# Shaping a nanobody against TonB

Target sequence, from an alphaproteobacterial TonB protein: MMVCAGMVMAAGPMLAAPAAFAGDAGLVAKKRVAPVYPRGAERRKIEGHVVVTYNVNTDGSVSDVAVAEAVPEGVFDDAAVKAVSKWKYKPIESPVKGARAKIGFKLQS

Starting nanobody: QVQLVESGGGLVQAGGSLRLSCAASGYTSSIFQMGWFRQAPGKEREGVAAMEWSDGETLYADSVKGRFTISRDKGKNTVYLQMDSLKPEDTATYYCAAYVEGAGGEFSYQWGQGTQVTVSS

In silico complex, binder last:
Amino acid sequence: MMVCAGMVMAAGPMLAAPAAFAGDAGLVAKKRVAPVYPRGAERRKIEGHVVVTYNVNTDGSVSDVAVAEAVPEGVFDDAAVKAVSKWKYKPIESPVKGARAKIGFKLQS
Amino acid sequence: QVQLVESGGGLVQAGGSLRLSCAASGYTSSIFQMGWFRQAPGKEREGVAAMEWSDGETLYADSVKGRFTISRDKGKNTVYLQMDSLKPEDTATYYCAAYVEGAGGEFSYQWGQGTQVTVSS
């Protein structure tokens, strides 16, 4: 069988983040807090993203937020973690572990 | 994609008032926050006021508390900034911003083009 690599003709590096996952995990967002753009990065026009992992408790609260990927490292990590830690979902019957979100930091210059 | 269109900027004397509007269109179900930022020449862009779209909770910069009020028409996906008791230091380009989930699942800000507010002494 041919490897689907030729079928995945999307240009550029492979990102591990497919389309939005909240509906796939049965999660319905109630509140998503926006990250604060770090002042030093905004001033220097640095852009990037952070991929975080987190757990969703049965009451819909978020816990155990961790950085899985940060580009550039050490710039947006704290902003992303602080924002996602305040997210809320509709209550669920059992906990969800290892949910992921990609938090982008883009400027319009 | 979400498009943001600001209006309501202008020239006003100190002590005066202006009301800014920002209408969102396009994939507006992706919006989780709308708000206002401003940038004066030679200064960093700063947050002014924001509204969480799920529950209407508001946030204000300390420099504008008591003078500026953010409000919305949720049905029109429109946010407003009532600016009272304006001071020369409020002179800036005011940007509407929305925090959205984009195609591919990335969460990021979308920005308007800005509207000028000039407060003369």

The site was rich in positive charge. Target residues Lys30 to Pro35 formed a loop that met all three of the binder's complementarity-determining regions (CDRs). A target strand paired with the CDR3 backbone through Lys102 and Gly104, and a target helix offered Arg39 and Arg43 to the binder's framework Glu44.

Each chain is numbered sequentially, without an antibody numbering scheme, and every change was made in the binder. The parent is the best design at each point. All structures and binding outcomes were computed, not measured.

## 1. Phe32→Asn

Placing asparagine at position 32 in CDR1 gave a predicted loss. Phe32 had rested against target Arg32, whereas the variant could not be placed with confidence. A small amide probably offered less than a ring to arginine's flat guanidinium group.

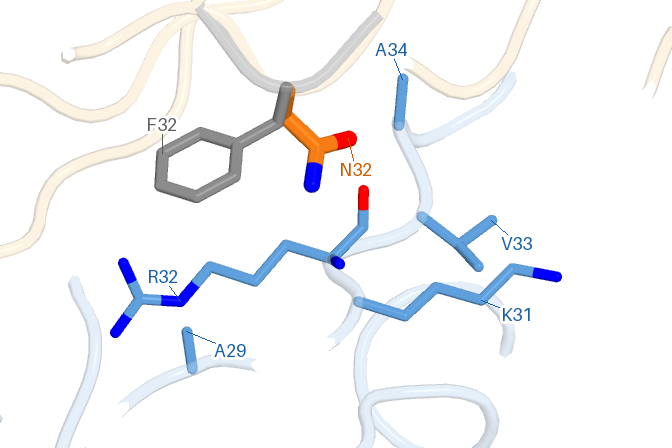
Phe32→Asn overlaid on the parent's pose, with the old side chain gray, the new one orange and target residues, including Arg32, blue. These views use one predicted model apiece and draw its polar contacts as dashes; some don't hold up in repeat predictions, and the text doesn't count them.

## 2. Phe32→Tyr/Phe107→Val

Tyrosine at 32 and valine at 107 brought a large predicted gain, and this variant became the parent. Tyr32 kept the packing on target Arg32, added a hydrogen bond to it and reached target Ala29. Binder Tyr99 also gained contact with that arginine.

In CDR3, Val107 gave up the phenylalanine's packing on target Arg32, Trp87, Ala101 and Ile103 but kept the backbone hydrogen bonds to Lys102 and Gly104. Valine's branched shape generally suits such strand pairing, although either change could have supplied the gain.

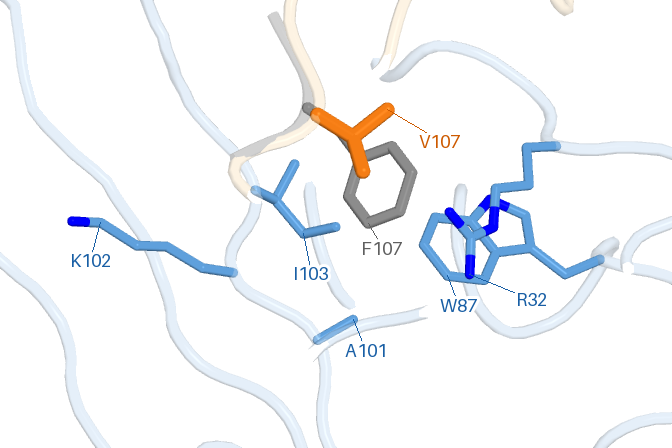
Phe107→Val beside target Arg32, Trp87 and Ala101 to Ile103.

## 3. Tyr99→Ile/Glu106→Trp

A large predicted loss followed when CDR3 took isoleucine at 99 and tryptophan at 106. Tyr99 had lain along target Arg32 to Pro35, and Glu106 had formed salt bridges with target Lys102 and Lys106. No reliable complex emerged, perhaps because a broad ring and a complementary charge disappeared together.

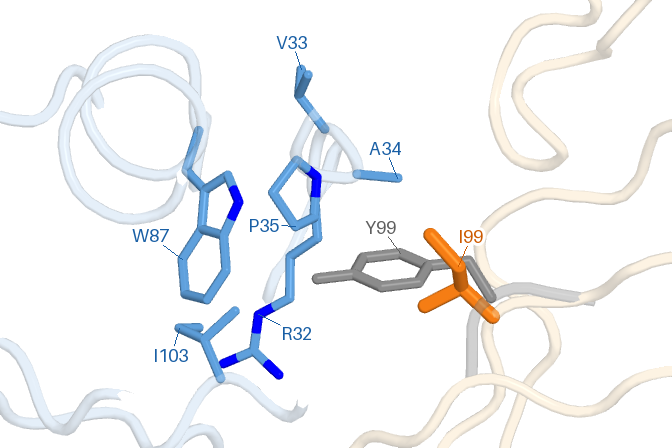
Tyr99→Ile on the parent's pose, near target Arg32 to Pro35.

## 4. Gln33→Ile/Gly104→Ser

Isoleucine at 33 in CDR1 with serine at 104 in CDR3 produced a large predicted loss. The binding mode became uncertain, which the old contacts did not explain: Gln33 had only grazed target Ala34, and binder Gly104 had no steady partner. Either may have supported loop shape.

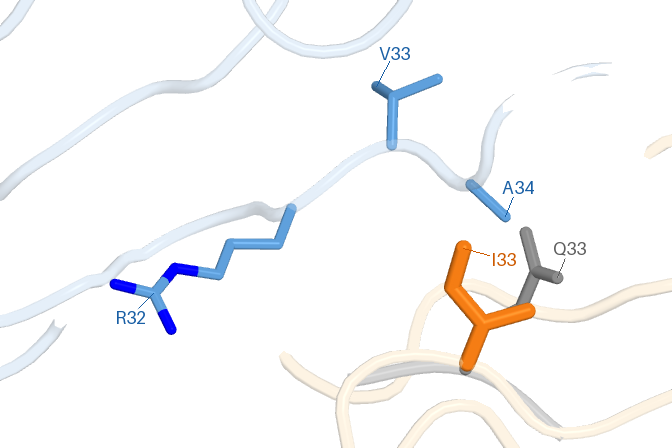
Gln33→Ile on the parent's pose, near target Arg32, Val33 and Ala34.

## 5. Tyr99→Met/Glu101→Met

With methionine at both 99 and 101 in CDR3, the result was a large predicted loss. The changes removed the ring lining the target loop and Glu101's salt bridge to target Arg32, leaving no dependable pose. Flexible, neutral side chains were presumably poor substitutes at one or both positions.

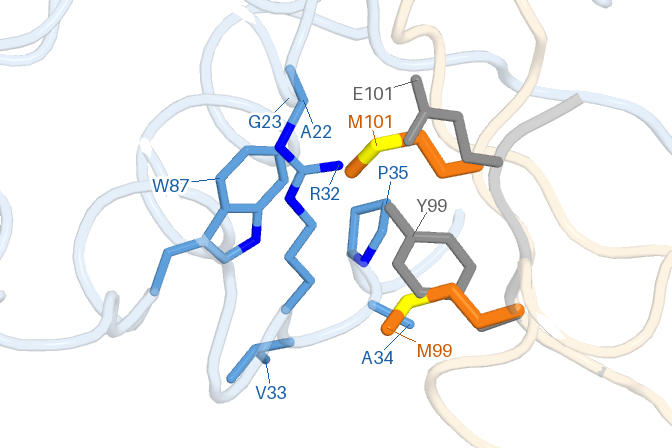
Tyr99→Met/Glu101→Met on the parent's pose, with target Arg32 to Pro35 and Trp87.

## 6. Tyr99→Phe

Exchanging Tyr99 for phenylalanine yielded a predicted gain and a new parent. The ring still covered target Arg32 to Pro35, so the hydroxyl appeared dispensable, and may have been costly to bury. In the framework, Arg45 and Trp111 gained hydrogen bonds to target Leu107 and Ser109, respectively, while binder Tyr95 lost its packing on target Gln108.

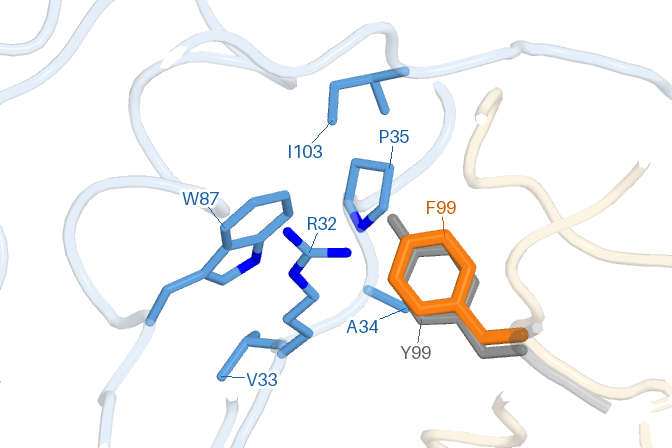
Tyr99→Phe with target Arg32 to Pro35, Trp87 and Ile103.

## 7. Gly102→Thr/Ser108→Arg

Threonine at 102 and arginine at 108, both in CDR3, gave a predicted gain and were carried forward. Thr102, like the glycine, had no lasting target contact. Arg108 kept serine's contact with target Gly104 and extended to Lys106, while binder Tyr32 picked up packing on target Ala29. Arginine's reach may have outweighed the cost of approaching another positive charge.

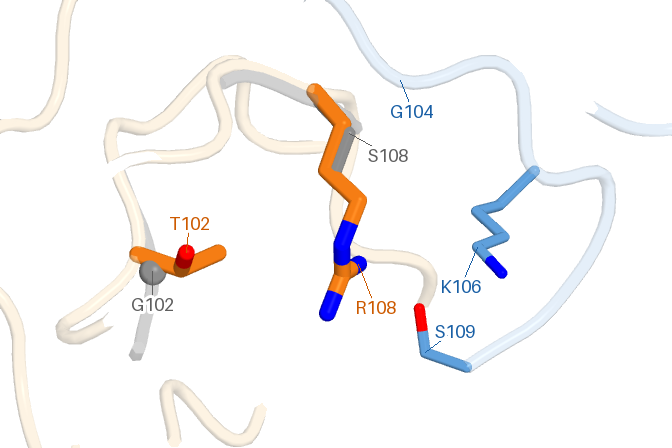
Gly102→Thr/Ser108→Arg with target Gly104, Lys106 and Ser109.

## 8. Gly105→Phe/Tyr109→His

Introducing phenylalanine at 105 and histidine at 109 in CDR3 led to a large predicted loss. Gly105 had only brushed target Lys102, and Tyr109 had packed against target Ala34. The variant's placement was unreliable, so crowding at 105 and poorer packing at 109 both remained possible causes.

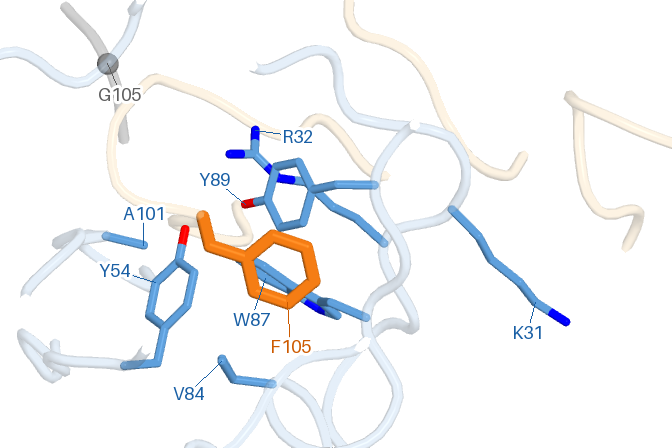
Gly105→Phe on the parent's pose, among target Lys31, Arg32, Trp87 and Tyr89.

## 9. Arg108→Asn

Asparagine in place of Arg108 caused a predicted loss. The shorter side chain touched target Gly104 but no longer Lys106, and binder Gln110 lost its hydrogen bond and packing with target Ser109. A salt bridge gained between binder Glu106 and target Lys102 did not compensate. This single change supported the value of arginine at 108.

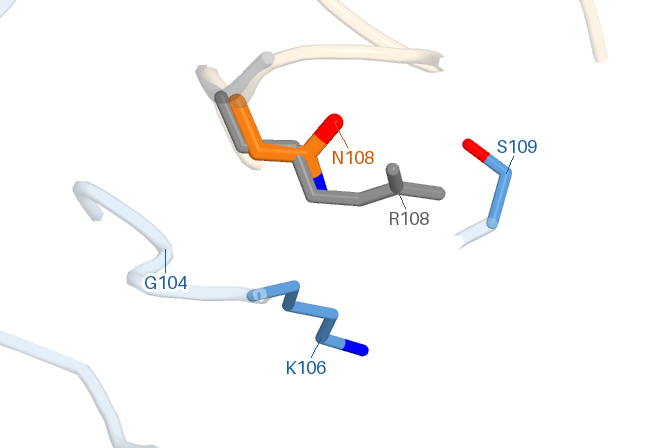
Arg108→Asn beside target Gly104, Lys106 and Ser109.

## 10. Tyr32→Asp/Glu106→Trp

Aspartate at 32 paired with tryptophan at 106 came out as a large predicted loss. Asp32 formed a salt bridge with target Arg32 but lost tyrosine's contact with Ala29. Trp106 packed on target Lys102 without retaining Gly104, and binder Arg108 slipped off target Lys106. The new charge pair apparently could not repay the lost packing.

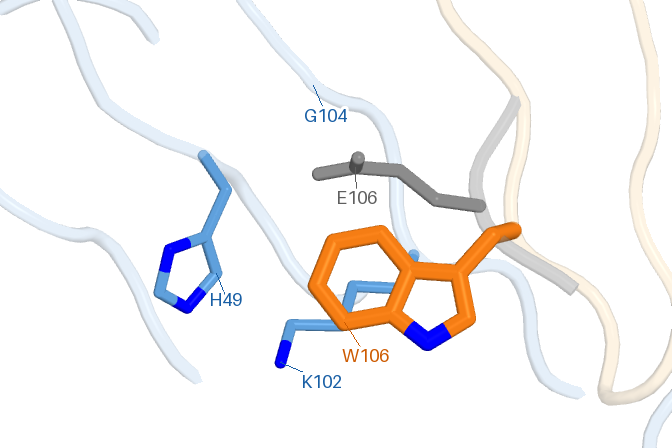
Glu106→Trp near target His49, Lys102 and Gly104.

## 11. Glu52→Ser/Phe99→Leu

Serine at 52 in CDR2 and leucine at 99 incurred a large predicted loss. Glu52 had leaned on target Lys31, next to the stretch covered by Phe99, and the variant found no convincing pose. Leucine is hydrophobic but lacks a flat face, which may have mattered, as may the shortening at 52.

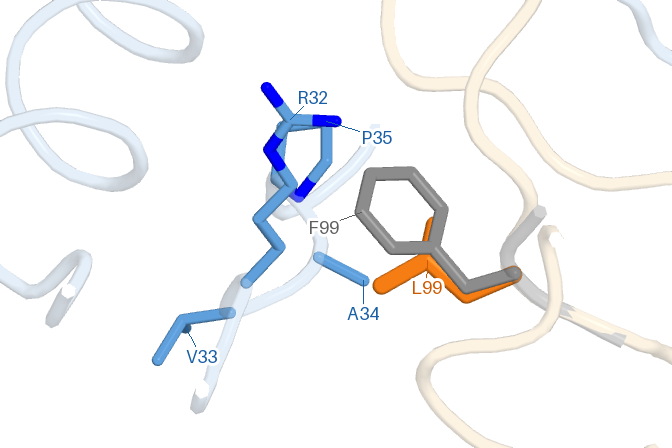
Phe99→Leu on the parent's pose, against target Arg32 to Pro35.

## 12. Tyr32→Trp/Gln110→Thr

The variant with tryptophan at 32 and threonine at 110 in CDR3 showed a large predicted loss. Both replaced residues had made hydrogen bonds, Tyr32 to target Arg32 and Gln110 to target Ser109. Losing these may have loosened two separate patches, but the modelled complex was too uncertain to tell.

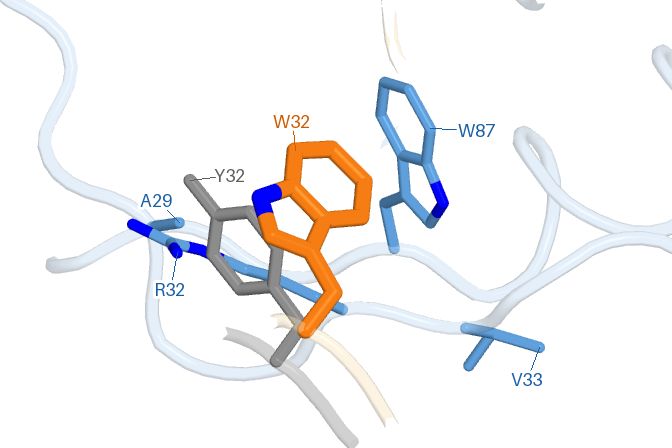
Tyr32→Trp with target Ala29, Arg32, Val33 and Trp87.

## 13. Tyr32→Asp/Arg108→Tyr

Combining aspartate at 32 with tyrosine at 108 resulted in a large predicted loss. Tyr32 had held target Ala29 and Arg32, and Arg108 had spanned target Gly104 and Lys106. Without them, no trustworthy arrangement was found. Aspartate again looked a poor substitute for the ring, though it was not tested alone.

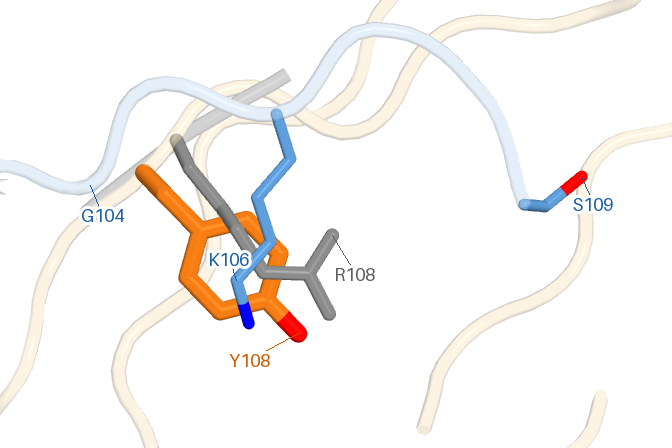
Arg108→Tyr beside target Gly104, Lys106 and Ser109.

## 14. Glu106→Gln/Arg108→Ser

Glutamine at 106 and a return to serine at 108 gave a large predicted loss. Gln106 preserved the packing on target Lys102 and Gly104, Ser108 fell short of target Lys106, and binder Val107 gained contact with target Ile103. Besides the lost reach, removing a negative charge near the target's lysines may have contributed.

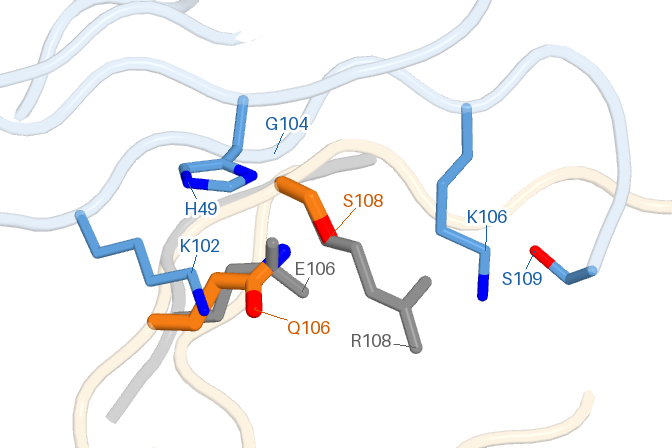
Glu106→Gln/Arg108→Ser with target Lys102, Gly104 and Lys106.

## 15. Tyr32→Trp/Glu101→Asp

Tryptophan at 32 with aspartate at 101 left predicted binding essentially unchanged, and the parent was retained. Trp32 lacked tyrosine's hydrogen bond but spread over target Ala29 to Arg32, and Asp101 kept the salt bridge to that arginine. Binder Glu44 gained packing on target Arg43, while binder Glu52 left target Lys31. Tryptophan could thus be tolerated, casting suspicion on Thr110 in variant 12 without isolating it.

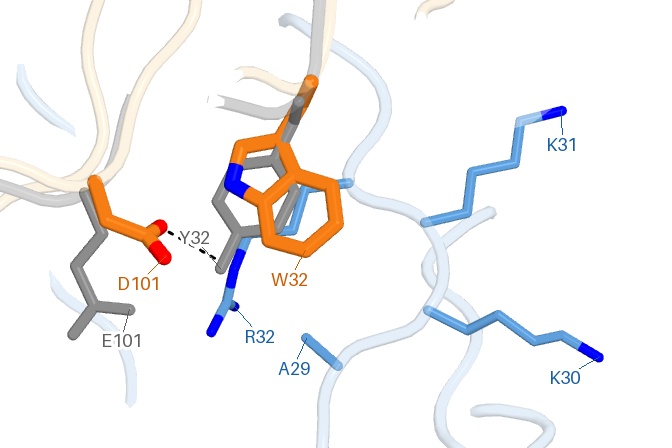
Tyr32→Trp/Glu101→Asp alongside target Ala29 to Arg32.

## 16. Phe99→Val/Gly105→Ser

Valine at 99 and serine at 105 brought a large predicted loss. The variant had no well-defined pose. Valine was probably too small to cover target Arg32 to Pro35 as the ring had, and serine may have restricted the CDR3 backbone where glycine had skimmed target Lys102.

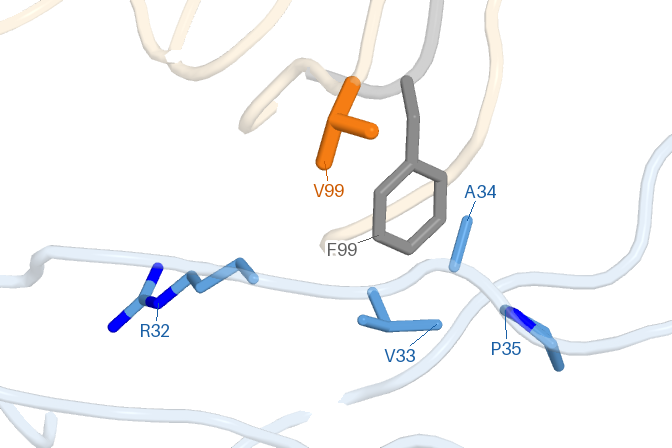
Phe99→Val on the parent's pose, facing target Arg32 to Pro35.

## 17. Tyr32→Phe/Glu101→Tyr

Restoring phenylalanine at 32 while placing tyrosine at 101 produced a large predicted loss. The changes removed both the hydroxyl and the carboxylate that had bonded to target Arg32, which plausibly explains why the complex could not be modelled confidently.

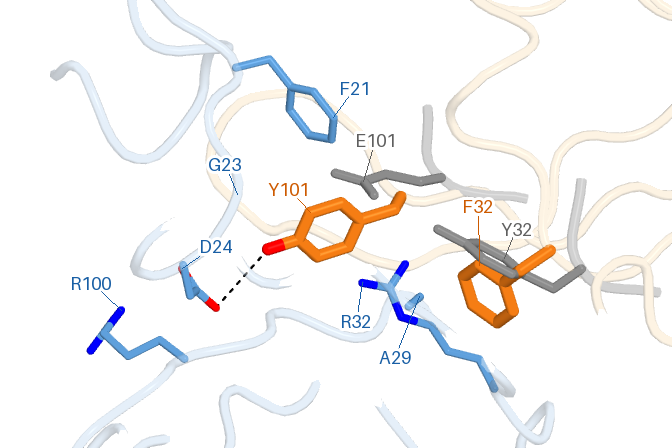
Tyr32→Phe/Glu101→Tyr with target Phe21, Ala29, Arg32 and Arg100.

## The resulting design

Variant 7 was the best overall. It carried Phe32→Tyr/Tyr99→Phe/Gly102→Thr/Phe107→Val/Ser108→Arg and showed a large predicted gain over the start, with a confidently modelled interface.

Final sequence: QVQLVESGGGLVQAGGSLRLSCAASGYTSSIYQMGWFRQAPGKEREGVAAMEWSDGETLYADSVKGRFTISRDKGKNTVYLQMDSLKPEDTATYYCAAFVETAGGEVRYQWGQGTQVTVSS

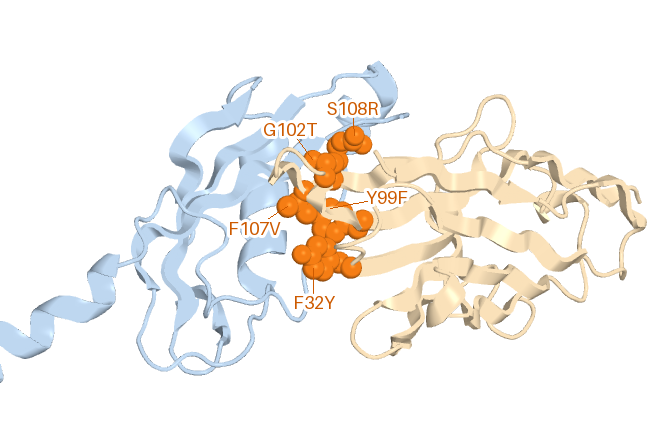
The final complex, with the target pale blue, the binder pale orange and side chains that differ from the start as orange spheres.

## What this target wants

At the target loop, the predictions favored surrounding Arg32 with rings and an acid: tyrosine at binder position 32, phenylalanine at 99 and glutamate at 101. Tryptophan at 32 with aspartate at 101 did about as well.

Along the target strand, they favored backbone pairing through binder Val107, flanked by an acidic Glu106 and a long Arg108 reaching target Lys106. Binder Gln110 and Trp111 held the end of the target chain, while framework Glu44 and Arg45 matched opposite charges on the target helix.

The predictions argued against small polar residues at binder position 32 and shorter ones at 108. They also disfavored losing the ring at 99, the acid at 101 or 106, or the glycine at 104 or 105, although those warnings rested only on paired changes.